Tuning a helical minibinder against a MarR family regulator

The starting design is a 71-residue, three-helix minibinder set against a MarR family winged helix-turn-helix transcriptional regulator from Actinomycetes. All structures and binding effects described here are predicted by computer, and none is measured in a lab.

Target sequence: MVDLDMTASEINALGNLADGQSRTVSQVAALIGARPTTLTSVLDRLDKRELITRVTRAGDRRSVLIELTDTGRATADAIRRTLADLESRTLGDLPPEVVAGFYTVLDALIEDNR

Starting binder: SREIEEAKEELLEKVDKLPVSEEIKRGMKSIVVSIAEEKIEAGKTKEEYLAEAGDNLRFYLQVNLWEALNQ

The binder's third helix makes most of the contacts. Its Phe59 nestles among target Asn12, Gly15, Asn16, Ile79, Arg80 and Leu83, its Trp66 covers target Leu4, Ala8, Ile11, Leu83 and Leu86, and its Arg58 and Gln62 both engage target Glu87. The second helix lies along target Ala30 and Leu31, and the first meets target Ala108 and Leu109. Each variant is built on the best design so far, the parent, and its replacements, always in the binder, share one outcome.

With R26W, E38F and F59Y, computed binding is essentially unchanged. Trp26 packs against target Arg35, removing a like-charge pairing, while Phe38 trades a salt bridge with target Arg23 for packing on Gln27, Ala30 and Leu31. Tyr59 hydrogen bonds to the target's Ile11 backbone but leaves Asn16 and Ile79. Gains and losses may cancel, and the parent stays.

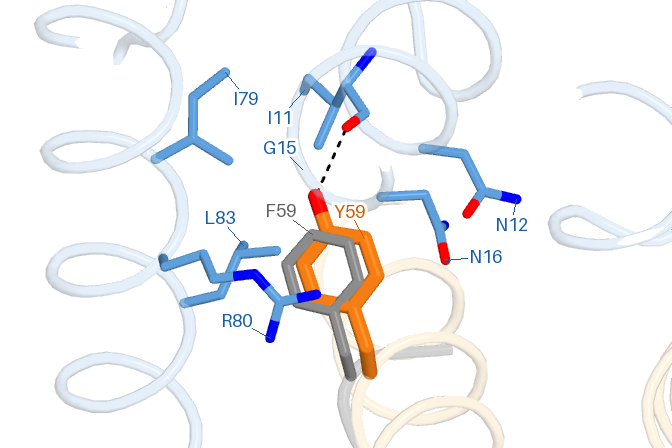
F59Y among target Ile11, Asn12, Gly15, Arg80 and Leu83, with the old side chain gray, the new one orange and target residues blue. Throughout, dashed lines are the polar contacts of just the one model drawn; some don't hold up in repeat predictions, and the text doesn't count them.

L11V, K14A and W66F together perform about as well as the parent in silico. Val11 still meets target Leu109, but Ala14 gives up a salt bridge to target Glu111 and a backbone hydrogen bond to Ala108. Phe66 keeps most of tryptophan's hydrophobic partners without its hydrogen bond to target Val2. Those polar links seem dispensable here, though nothing is carried forward.

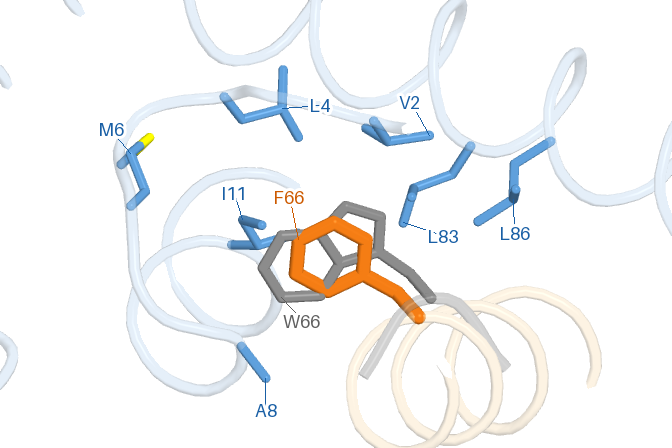
W66F beside target Val2, Leu4, Ile11, Leu83 and Leu86.

A variant with K14R, S34L and E52K outperforms the parent in silico and replaces it. Where Glu52 sat near the like charge of target Asp19, Lys52 forms a salt bridge, although target Arg23 is close. Leu34 extends serine's contact with target Ala30 to Gln27 and Leu31. Arg14 only grazes target Ala108, so charge matching and added hydrophobic packing are the likelier causes.

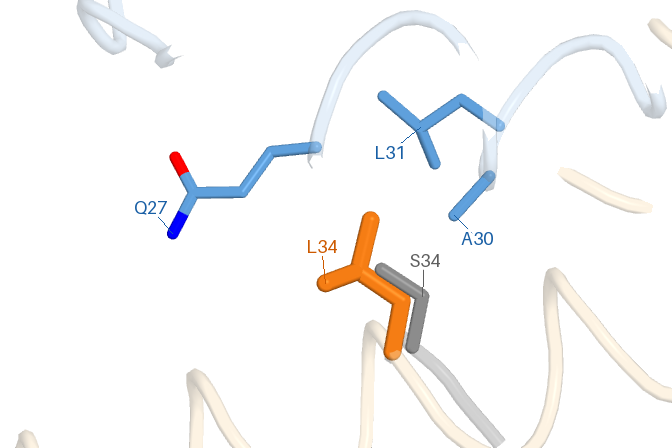
S34L against target Gln27, Ala30 and Leu31.

Computed binding goes down with R14N, S30D and L61E. Glu61 abandons leucine's packing on target Phe102 and puts a negative charge near Glu87, plausibly a double cost. Asp30 loses serine's hydrogen bond to the target's Ala30 backbone, and Asn14, like the arginine before it, makes only glancing contact.

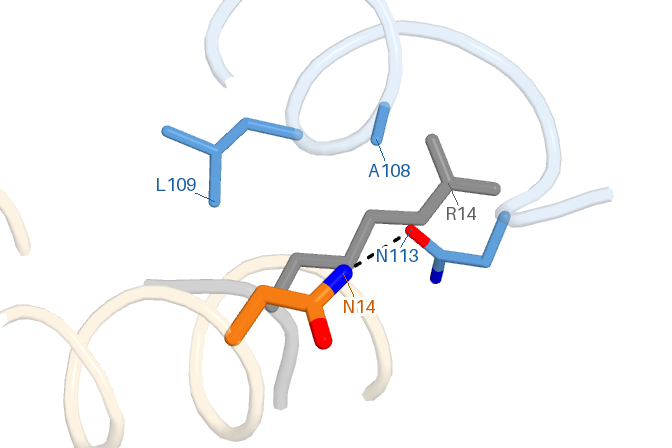
R14N near target Ala108, Leu109 and Asn113.

E6T with I31V sends computed binding up, and both are kept. Position 6 has no steady target contact either way, and Val31 rests on target Leu31 as isoleucine did. The contacts do not explain this gain.

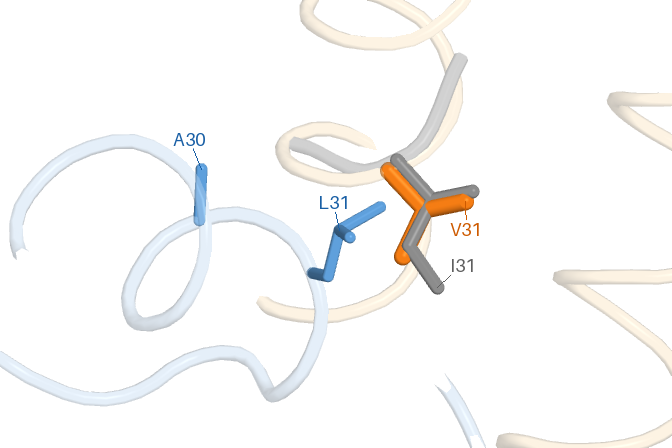
I31V next to target Ala30 and Leu31.

The combination of L57I, Q62R and N70Q underperforms badly in silico. Ile57 loses leucine's hold on target Leu109, and Gln70 barely reaches target Met1, where asparagine packed. Arg62 turns a hydrogen bond with target Glu87 into a salt bridge but leaves Leu83. The new charge pair apparently cannot repay the lost packing.

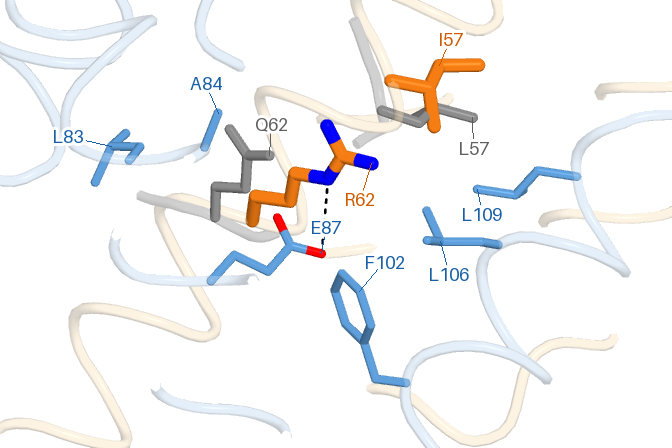
Q62R and L57I with target Leu83, Glu87 and Leu109.

For V15Q, D55Y and L69E, computed binding goes down sharply. Glu69 puts a charge where leucine packed on target Leu86, a poor match for a greasy surface. Tyr55 packs on and hydrogen bonds to target Arg80, but forfeits aspartate's salt bridge to it. Position 15 has no steady target contact, though losing valine could disturb the binder's own fold.

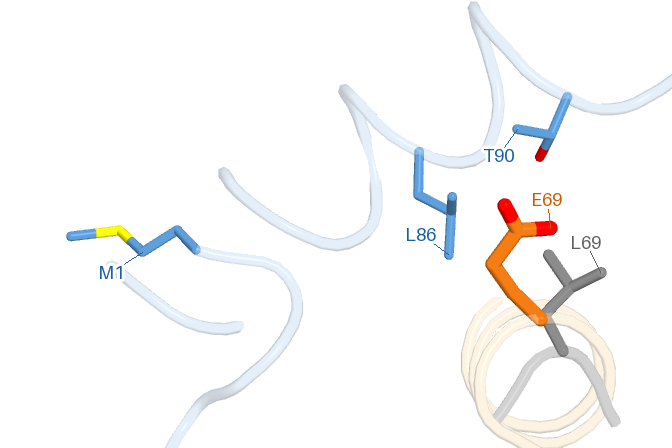
L69E near target Leu86 and Thr90.

E38N, N56D and L65N also bring computed binding far down, and the variant cannot be placed on the target with confidence. In the parent, Glu38 bonds to target Gln21 and Arg23, Asn56 hydrogen bonds to target Asn16, and Leu65 packs on target Thr90. Disturbing these together may be too much, but there are no reliable new contacts to judge by.

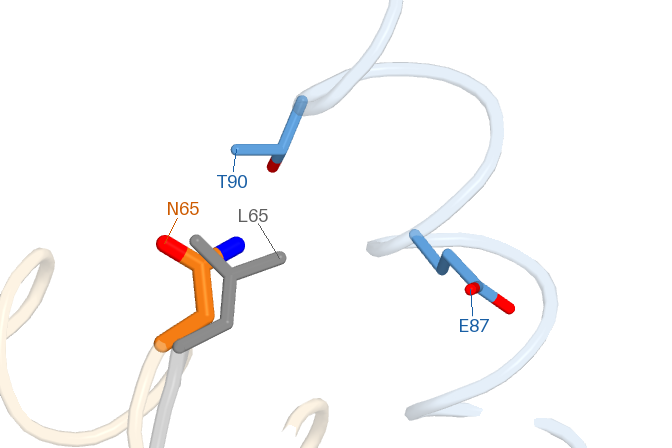
L65N with target Glu87 and Thr90.

Next, R14K, L18A and K39A outperform the parent in silico and are carried forward. Lys14 lacks the hydrogen bond that arginine makes to the target's Ala108 backbone in the current parent, Ala18 only brushes target Val105 where leucine packed, and position 39 stays clear of the target. Contact shrinks, so the cause may lie in the binder's own shape.

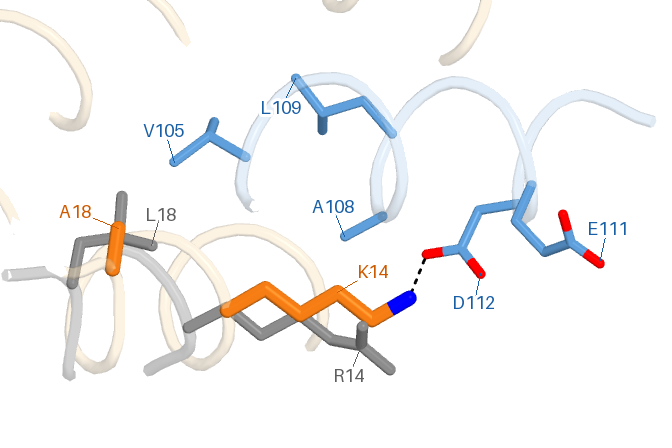
R14K and L18A near target Val105, Ala108 and Asp112.

Computed binding goes up with L34V, E48Q and N56S, making this the new parent. Val34 covers the same target Gln27, Ala30 and Leu31 with less bulk, which may fit more comfortably. Ser56 drops the hydrogen bond to target Asn16, suggesting that it is not essential, and position 48 has no steady contact before or after.

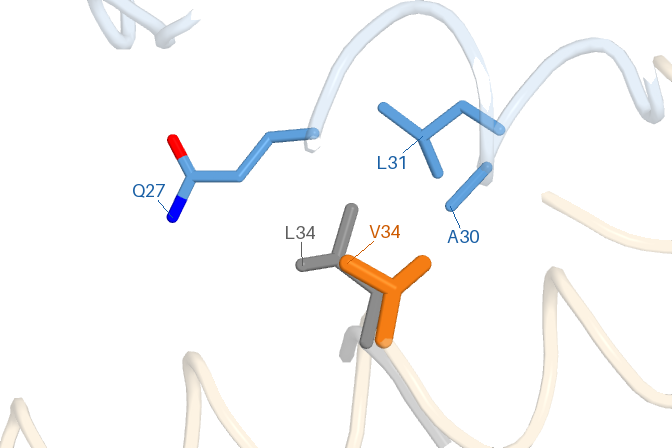
L34V against target Gln27, Ala30 and Leu31.

The variant carrying K14N, K52Y and E67Q underperforms by a wide margin in silico. Asn14 and Gln67 keep their predecessors' packing on target Ala108 and Ala8, respectively. Tyr52, however, hardly reaches target Asp19, making the lost salt bridge the most visible suspect.

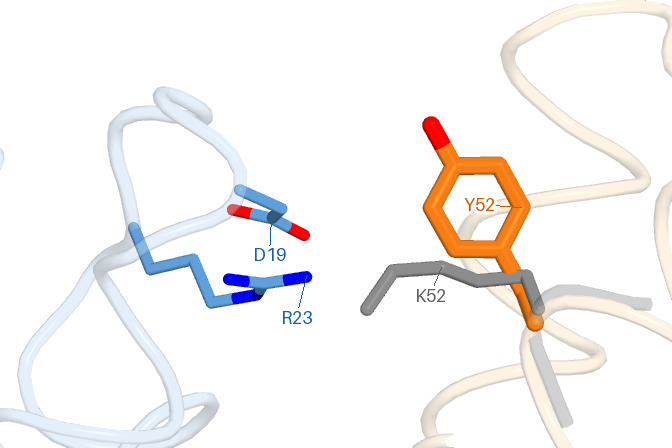
K52Y near target Asp19 and Arg23.

With L11F, L61M and Q62R, computed binding goes down steeply. Phe11 adds target Ile110 to its contacts, Met61 adds target Leu106, and Arg62 forms a salt bridge with target Glu87, this time retaining Leu83. Elsewhere, binder Ser30 loses its hydrogen bond and Val34 leaves target Gln27. The larger side chains may shift the binder's seating.

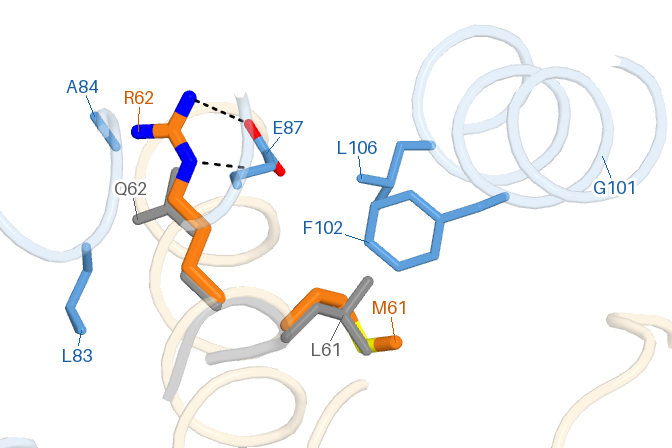
Q62R and L61M with target Leu83, Glu87, Phe102 and Leu106.

S30D, E38F and W66F underperform heavily in silico. Asp30 lets go of target Ala30, Phe38 swaps polar bonds to target Gln21 and Arg23 for packing, and Phe66 gains target Val2 but loses Ala8. Each phenylalanine appeared earlier in a neutral variant, so suspicion leans toward Asp30, although the parent and companion replacements differ.

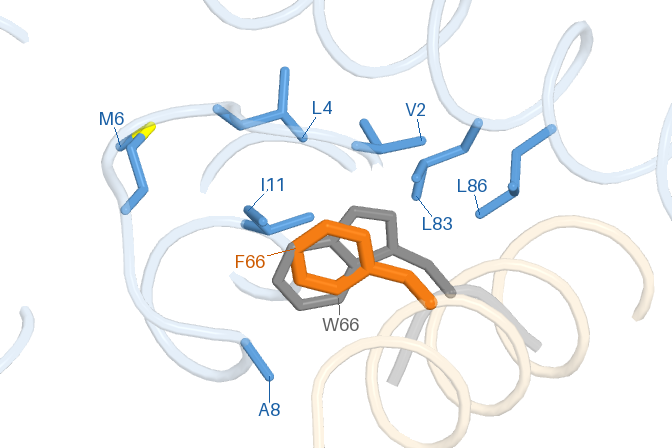
W66F beside target Val2, Leu4, Ala8, Ile11 and Leu86.

Pairing R58N with E67V drives computed binding far down. Asn58 is short and uncharged, losing both arginine's salt bridge to target Glu87 and its packing on Leu106. Val67 only skims target Ala8, where glutamate packed. Both losses of reach could contribute.

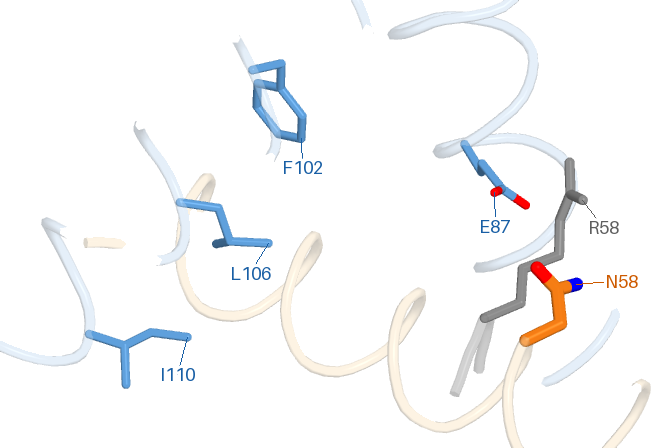
R58N near target Glu87 and Leu106.

E38R, R58Y and Y60F underperform severely in silico, leaving no trustworthy model of the complex. The parent's Glu38 and Arg58 form salt bridges with target Arg23 and Glu87, and its Tyr60 packs on target Ile32. Neither bridge is possible now, and Arg38 would presumably face a like charge.

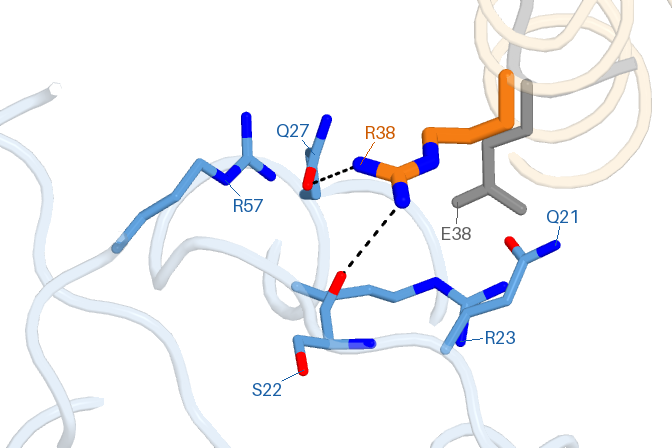
E38R with target Gln21, Arg23 and Gln27.

Computed binding goes down with Q62M and L69V. Met62 adds packing on target Leu86 and Phe102 but loses glutamine's hydrogen bond to Glu87. The shorter Val69 keeps target Leu94 and leaves Leu86. Either loss could outweigh the extra hydrophobic contact.

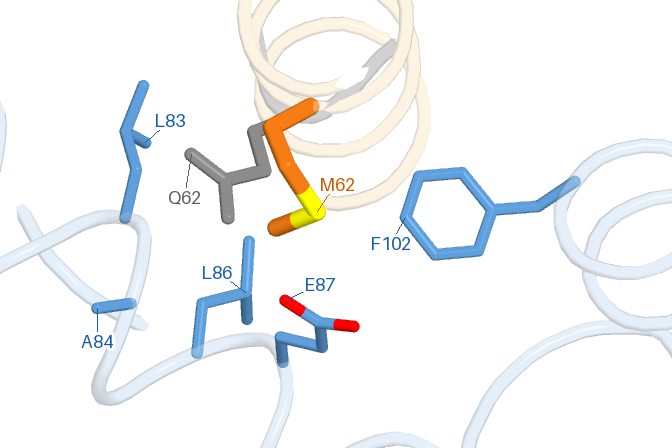
Q62M among target Leu83, Leu86, Glu87 and Phe102.

K14F plus V63F underperforms the parent in silico. Phe14 spreads from target Ala108 onto Val105 and Leu109, and Phe63 adds target Ile11 and Leu83 to valine's Ala8 and Asn12. Meanwhile, binder Val34, Ile35 and Glu38 all lose contacts, hinting that the added bulk displaces the second helix.

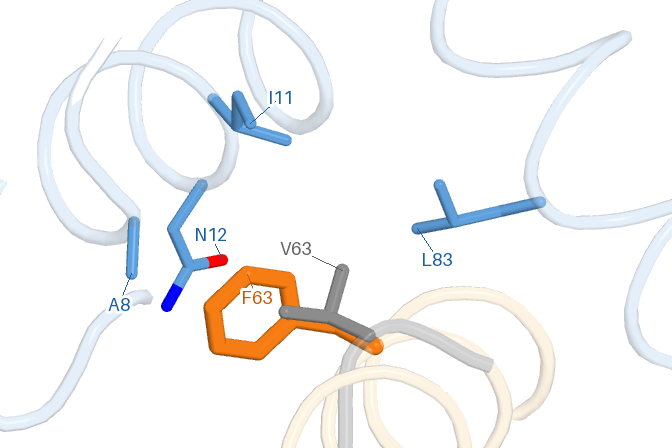
V63F among target Ala8, Ile11, Asn12 and Leu83.

With A18M, V34Y and V63A, computed binding goes down a long way. Met18 finds no steady partner, and Ala63 exchanges target Asn12 for Ile11. Tyr34 touches the same target residues as valine, but binder Val31 comes off target Leu31 and Glu38 loses target Gln21, so the ring may crowd this patch.

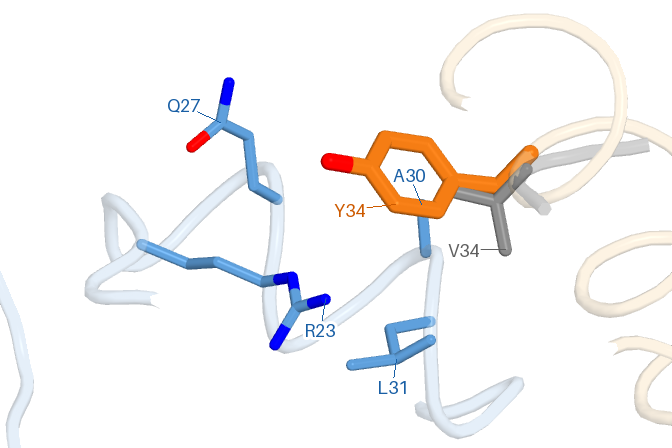
V34Y against target Gln27, Ala30 and Leu31.

The best design is therefore the parent that emerged from L34V, E48Q and N56S. It carries E6T, L18A, I31V, S34V, K39A, E48Q, E52K and N56S, with lysine restored at position 14. It far outperforms the start in silico, and its interface is predicted with confidence.

Best binder: SREIETAKEELLEKVDKAPVSEEIKRGMKSVVVVIAEEAIEAGKTKEQYLAKAGDSLRFYLQVNLWEALNQ

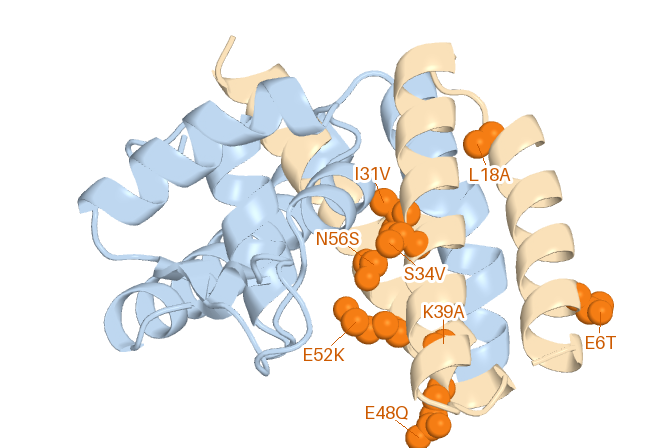
The whole final complex, with the target pale blue, the binder pale orange and side chains that differ from the start as orange spheres.

The predictions favor a hydrophobic third helix, with aromatic residues at binder positions 59 and 66 around target Leu83, valine at 63, and leucines at 57, 61, 65 and 69 covering target Leu109, Phe102, Leu86 and Leu94. On the second helix they favor compact side chains, Ser30, Val31 and Val34, against target Ala30 and Leu31. Polar residues do best in matched pairs: binder Glu38 with target Arg23, Lys52 with target Asp19, Asp55 with target Arg80, and Arg58 and Gln62 with target Glu87.

The predictions disfavor acids at binder positions 30, 61 and 69, arginine at 62, and bulky rings at 34 and 63. Because the replacements come in groups, these preferences remain inferences, but touching more of this target repeatedly fails to raise computed binding when existing contacts are given up in exchange.